# Engineering a nanobody against the Grb7 SH2 domain

The target is the SH2 domain of human growth factor receptor-bound protein 7 (Grb7).

Target sequence: WFHGRISREESQRLIGQQGLVDGLFLVRESQRNPQGFVLSLCHLQKVKHYLILPSEEEGRLYFSMDDGQTRFTDLLQLVEFHQLNRGILPCLLRHCC

Starting nanobody, numbered sequentially along the chain: QVQLQESGGGLVQAGGSLRLSCTTSGFSSSFLLSSWFRQAPGEEREFVGAIELFSGRTDYADSVKGRFTISRDNAKNTFYLQMNSLKTEDTAVYYCAKSPAVVVRPRASHFGYWGQGTQVTVSS

Folding the sequences together gives this model.
């Protein structure tokens, strides 16, 4: 599910090529936010993009999509959590792109 | 393979004390939040309290603040619920749980891993 440094437009093309299925997702590096990532998720035939920002607390790095209200140590845990819990997302992460 | 197991439940008189333990295995240090929930018959699971793995910061439901204390022993992979000044309304099955997420207002849906539960009964 990790696609490295691809554009928003490329992420939409990749998801579109797989049929715009609900819960189809990928993670990519943010081009606008160094050290940031983006979760690109298909829901109701639209690709939505959720910024994942790092923060530091007591010398430990955390990732969050909601300004630290829900925090993770790494992208793998963020993805696995959202396969079972919507959090702020409109649907679960069901299918890797 | 991950496991959580509660112990220390039982029958206690109102005003008494009880200490619950949750022994865990197989969890990596990425599982940041350890929590206690409880469920009375016919009710949903209710948040009791949580402790963060590294900071040790705790949070409690208003109904138990000042009476219940969560602590941890990371070397033993165990966290605890010390229950003091017990009331009959504290009667429930108590569950321990773990999540990779630190969440501001923990709810049962935020946890994917649960113990089997231990019964606490507070008699008058």
């Amino acid at each position: 599910w990790f696609h490295g440094r691809i554009s928003r437009e490329e992420s939409q093309r990749l998801i579109g090529q797989q049929g715009l299925v609900d819960g189809l997702f990928l993670v990519r590096e943010s081009q606008r936010n160094p050290q940031g990532f983006v979760l690109s998720l298909c829901h109701l035939q639209k690709v939505k993009h959720y910024l994942i920002l790092p923060s530091e607390e007591e010398g430990r790095l955390y990732f969050s999509m909601d300004d630290g209200q829900t925090r993770f140590t790494d992208l793998l845990q963020l993805v696995e959590f959202h396969q079972l819990n919507r959090g702020i997302l409109p649907c679960l992460l069901r299918h890797c792109c | 393979q991950v496991q959580l197991q509660e112990s220390g439940g039982g029958l206690v008189q109102a005003g008494g004390s009880l200490r619950l333990s949750c022994t865990t295995s197989g969890f990596s240090s990425s599982f940041l939040l350890s929590s206690w929930f409880r469920q009375a018959p016919g009710e949903e699971r209710e948040f009791v309290g949580a402790i963060e793995l590294f900071s040790g910061r705790t949070d409690y439901a208003d109904s138990v603040k000042g009476r219940f204390t969560i602590s941890r022993d990371n070397a033993k992979n165990t966290f605890y619920l010390q229950m003091n000044s017990l009331k009959t309304e504290d009667t429930a099955v108590y569950y321990c749980a773990k999540s990779p997420a630190v969440v501001v207002r923990p709810r049962a849906s935020h946890f994917g891993y649960w113990g089997q539960g231990t019964q606490v009964t507070v008699s008058s």

Every structure and binding outcome described here comes from computation rather than experiment.

## Round 1: F54E

The starting nanobody is the first template, the design to be mutated and compared against. Its Phe54, in CDR2, rests against target Arg60 and is changed to glutamate. With F54E, the predicted association with the target deteriorates sharply.

The mutant cannot be placed on the target with confidence. Although glutamate could pair with arginine, it apparently fails to replace an aromatic ring lying against that side chain. Phe54 stays.

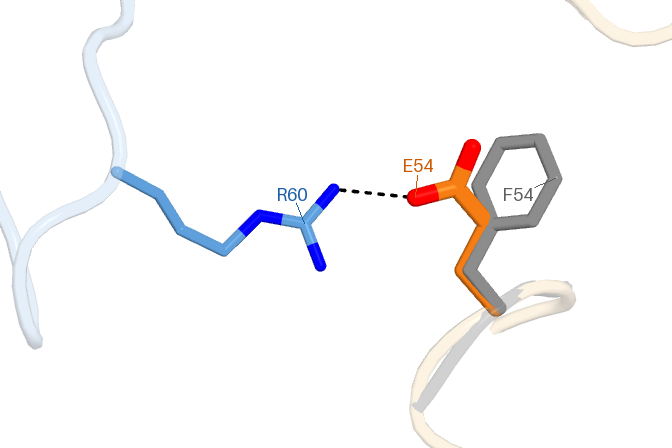
F54E near target Arg60, with the old binder laid onto the new pose, the old side chain gray, the new one orange and the target residue blue. Throughout, dashed lines are the polar contacts of just the one model drawn; some don't hold up in repeat predictions, and the text doesn't count them.

## Round 2: S55Y

The binder's neighboring Ser55, which only grazes target Glu58, becomes tyrosine. Relative to the template, S55Y is predicted to strongly disfavor complex formation.

No reliable binding arrangement emerges. A large ring may not fit beside this target loop, so that even a lightly engaged position can be constrained. The mutation is discarded.

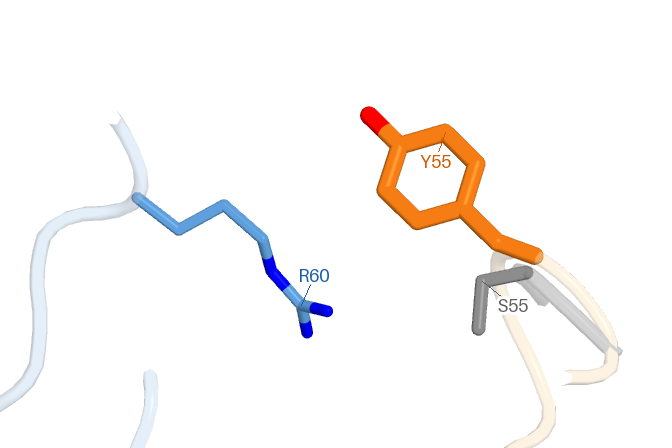
S55Y and target Arg60, with the old binder superimposed on the new pose.

## Round 3: A101V

Ala101 in the binder's CDR3 nestles against target Phe72 and Phe81. Introduce A101V, and the result is a large decline in predicted binding.

The model no longer settles on a trustworthy complex. Valine adds two methyl groups close to the backbone, probably more than the space beside the two rings allows. Ala101 is retained.

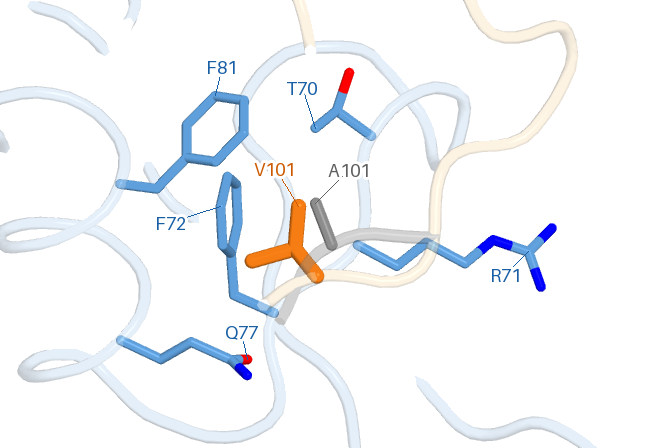
A101V with target Thr70, Arg71, Phe72, Gln77 and Phe81.

## Round 4: S55N

Binder Ser55, in marginal contact with target Glu58, now becomes asparagine. Versus the template, S55N is predicted to bind slightly better.

Asn55 brushes both Glu57 and Glu58 of the target. A compact polar amide may suit this acidic edge where tyrosine is too bulky, though such faint contacts explain little. S55N enters the template.

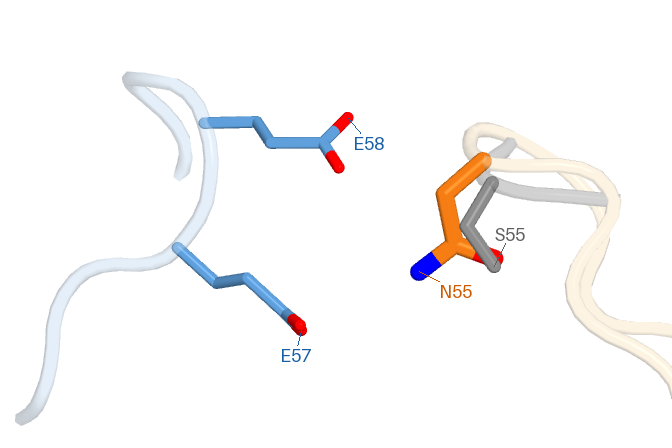
S55N beside target Glu57 and Glu58.

## Round 5: V102W

Val102 in CDR3 lies against target Arg71, and their backbones share a hydrogen bond. The mutation substitutes tryptophan. On this prediction, V102W would make binding far weaker.

The mutant's position on the target is uncertain. The large indole plausibly keeps the two backbones from approaching closely enough to pair. The template is unchanged.

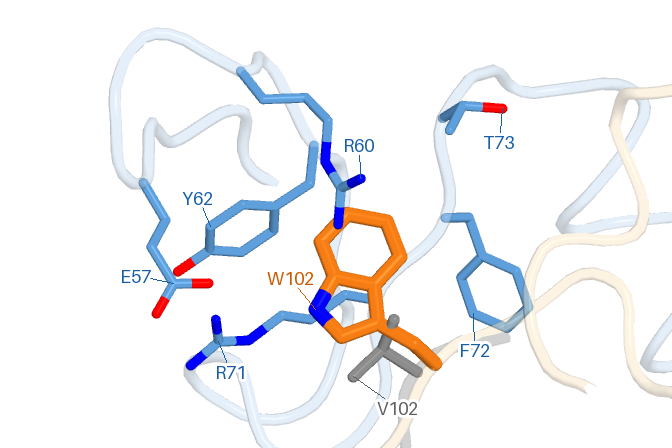
V102W with target Glu57, Arg60, Tyr62, Arg71, Phe72 and Thr73.

## Round 6: V102I

The same binder valine, paired with target Arg71, is changed to isoleucine. The predicted effect is a slightly tighter hold on the target.

Ile102 preserves both the backbone hydrogen bond and the packing with Arg71, and also reaches target Tyr62. Isoleucine keeps valine's branched shape and adds just one carbon, which seems to fill a space too small for tryptophan. V102I is carried forward.

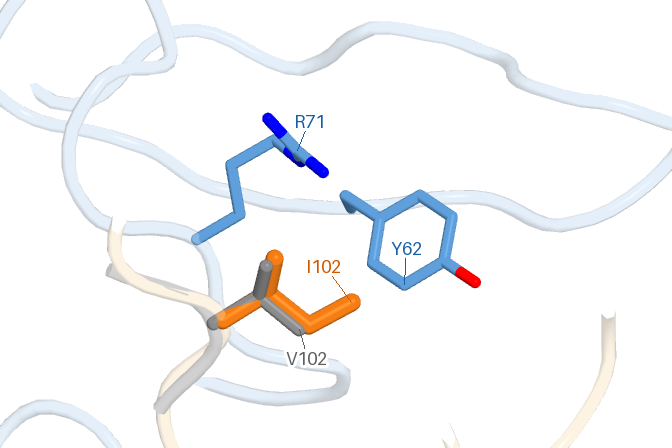
V102I with target Tyr62 and Arg71.

## Round 7: F54Y

Binder Phe54, lying against target Arg60, gains a hydroxyl group. With F54Y, the modelled association with the target seems to hold about steady.

Tyr54 still rests on Arg60, while binder Pro100 loses its packing against target Phe81. The ring appears to be the useful feature, with no net benefit from the hydroxyl. The template keeps phenylalanine.

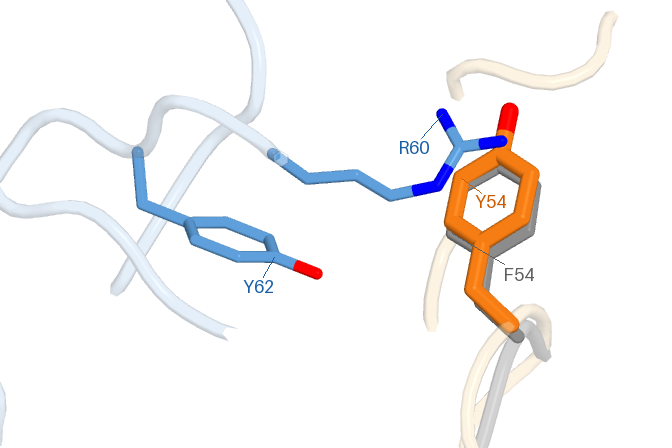
F54Y with target Arg60 and Tyr62.

## Round 8: S30T

Ser30 in CDR1 sits against target Gln77 and hydrogen-bonds to it. Relative to the template, S30T is predicted to slightly disfavor complex formation.

Thr30 is left with a backbone hydrogen bond to Gln77. Binder Leu32 loses its packing against target Tyr62 and Phe72, and binder Glu52 its salt bridge to target Arg71, although binder Arg57 gains one to target Glu58. The extra methyl may shift how the loops sit. Ser30 remains.

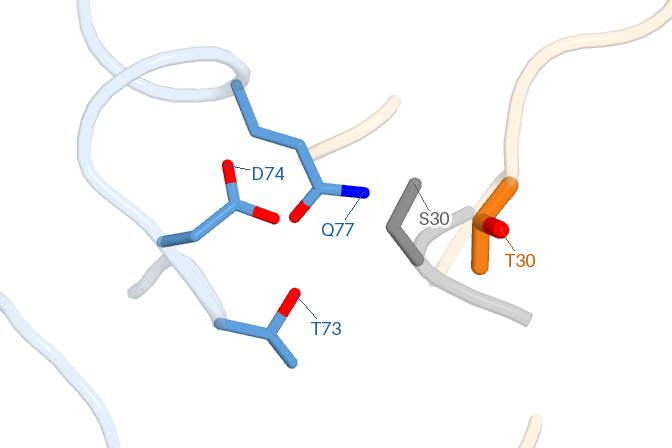
S30T with target Thr73, Asp74 and Gln77.

## Round 9: P100H

Pro100 in CDR3 contacts Gln77 and Phe81 on the target helix. Introduce P100H, and the result is a slight improvement in computed binding.

His100 keeps both contacts and adds packing and a hydrogen bond with target Glu80. CDR1 adjusts too: its Ser29 hydrogen-bonds to Glu80, its Ser30 trades its earlier Gln77 contacts for a backbone hydrogen bond, and its Leu32 leaves target Tyr62 for Gln77. The gain probably reflects fuller polar engagement of the helix by both loops. P100H joins the template.

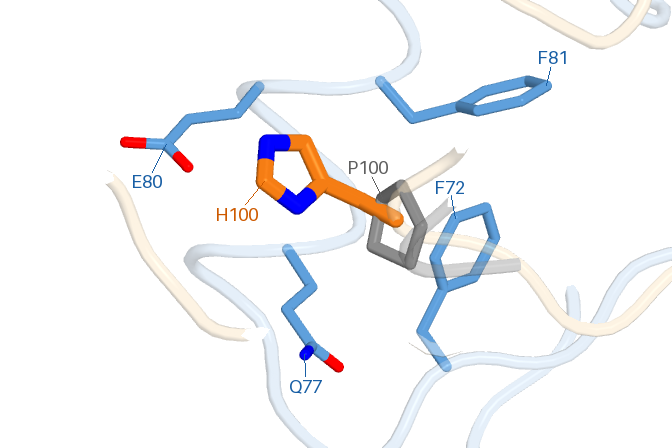
P100H with target Phe72, Gln77, Glu80 and Phe81.

## Round 10: F54E

In the current template, Phe54 touches target Thr73 as well as Arg60, and it is again replaced by glutamate. Versus this template, F54E is expected to bind worse.

Glu54 forms a salt bridge with Arg60, and binder Arg57 gains one with target Glu57. However, the ring's packing is gone, and binder Ile102 no longer packs against target Arg71. Charge pairs must compete with water, which may be why they fail to repay the lost packing. Phe54 is kept.

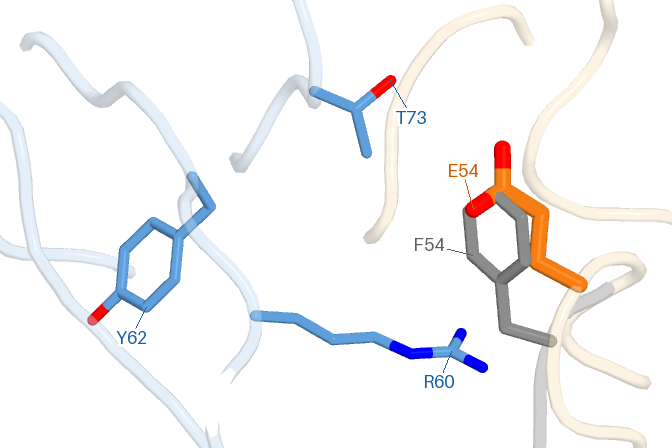
F54E with target Arg60, Tyr62 and Thr73.

## Round 11: H110D

His110 in CDR3, by now only skimming target Phe81 and Asn85, becomes aspartate. On this prediction, H110D would make binding stronger.

Asp110 touches the same residues just as lightly, so the contacts do not explain the gain. Longer-range electrostatics or an effect on loop shape are possibilities. H110D is adopted.

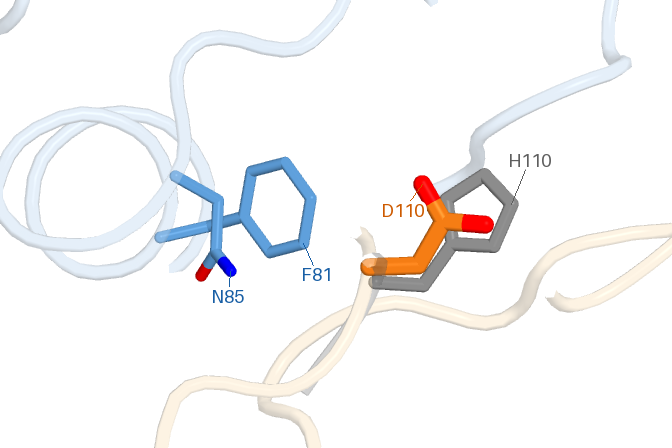
H110D near target Phe81 and Asn85.

## Round 12: F111Y

Phe111 in CDR3, which makes a backbone hydrogen bond to target Asn85, is changed to tyrosine. The computed effect is a slightly looser hold on the target.

Tyr111 makes the same bond, leaving no evident cause at the interface. The hydroxyl might sit less comfortably within the binder itself. Phe111 stays.

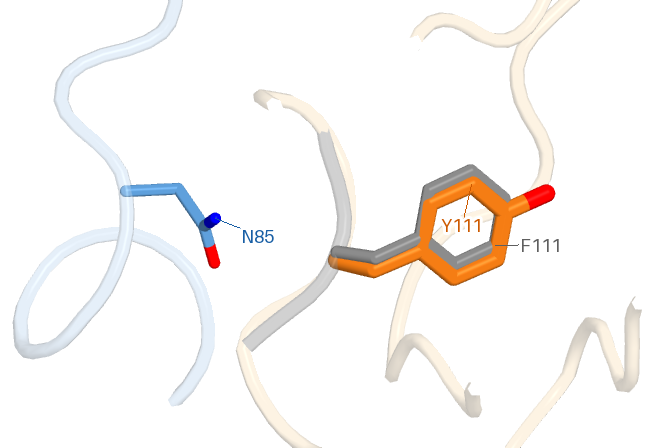
F111Y with target Asn85.

## Round 13: R57Y

Binder Arg57, in CDR2, forms salt bridges with target Glu57 and Glu58. With R57Y, the predicted association with the target seems essentially unchanged.

Tyr57 lies against Glu58 and hydrogen-bonds to it, while binder Phe111 loses its backbone bond to target Asn85. Either the new contacts offset the losses or the salt bridges contribute little. The template retains arginine.

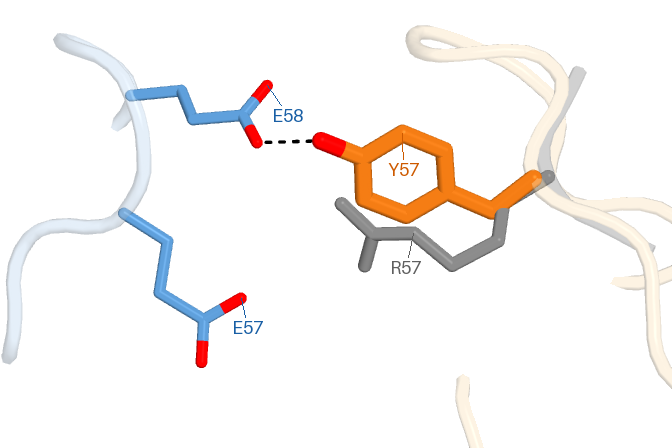
R57Y with target Glu57 and Glu58.

## Round 14: R57K

Lysine now replaces binder Arg57, preserving the positive charge that pairs with target Glu57 and Glu58. Relative to the template, R57K is predicted to leave complex formation largely unaffected.

Lys57 makes no lasting contact with the target, and binder Ile102 loses its packing against target Arg71. Since nothing replaces the salt bridges this time, they probably add little net stability. The mutation is not adopted.

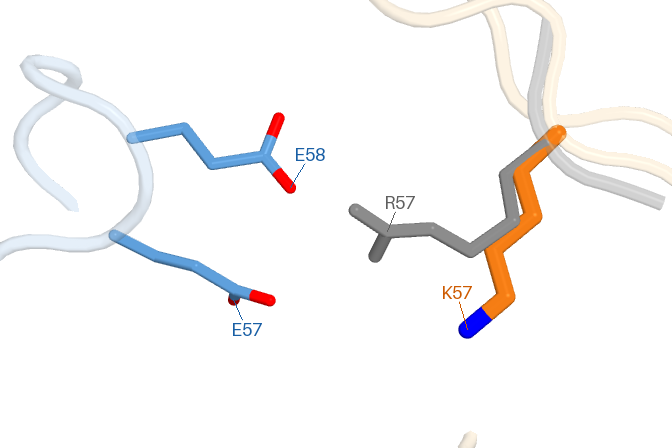
R57K with target Glu57 and Glu58.

## The design with S55N+P100H+V102I+H110D

The best design overall is the template established in round 11. It is predicted to bind far better than the starting nanobody, although confidence in its modelled interface is only moderate.

Final sequence: QVQLQESGGGLVQAGGSLRLSCTTSGFSSSFLLSSWFRQAPGEEREFVGAIELFNGRTDYADSVKGRFTISRDNAKNTFYLQMNSLKTEDTAVYYCAKSHAIVVRPRASDFGYWGQGTQVTVSS

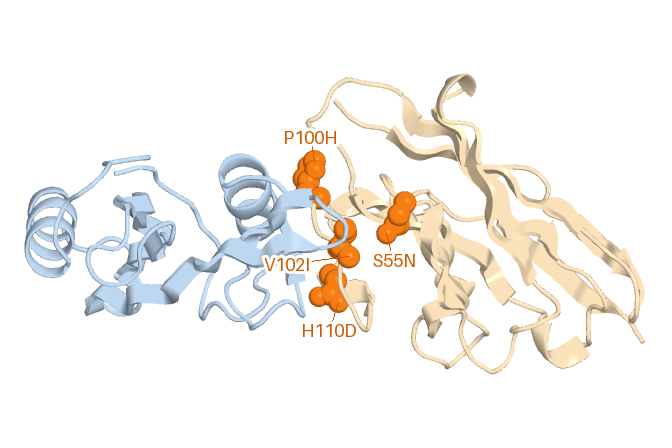
The final complex, with the target pale blue, the binder pale orange and the side chains of S55N+P100H+V102I+H110D as orange spheres.

## What the target wants from a binder

The predictions favor a CDR3 that fits closely along the target's strand, with binder residues 102 and 104 pairing backbone to backbone with target Arg71 and Gln69. Side-chain size matters here. Alanine is favored over valine at binder position 101, against target Phe72 and Phe81, and a branched aliphatic residue suits position 102, with isoleucine slightly ahead.

Along the target helix, the favored changes are polar: histidine at binder position 100 and aspartate at 110. In the final model, His100 packs against target Glu80, while the hydrogen bond to that glutamate comes from binder Ser29. Binder Leu32 covers target Phe72, Thr73 and Gln77, binder Tyr113 meets target Leu84, and binder Ser109 and Phe111 make backbone hydrogen bonds to target Asn85. Serine at binder position 30 and phenylalanine at 111 are slightly preferred to threonine and tyrosine, respectively.

In CDR2, the predictions favor an aromatic ring at position 54 against target Arg60 and a compact polar residue at 55, whereas 57 accepts arginine, lysine or tyrosine. Above all, they argue against large rings at binder positions 55 and 102, added bulk at 101, and trading the ring at 54 for a salt bridge.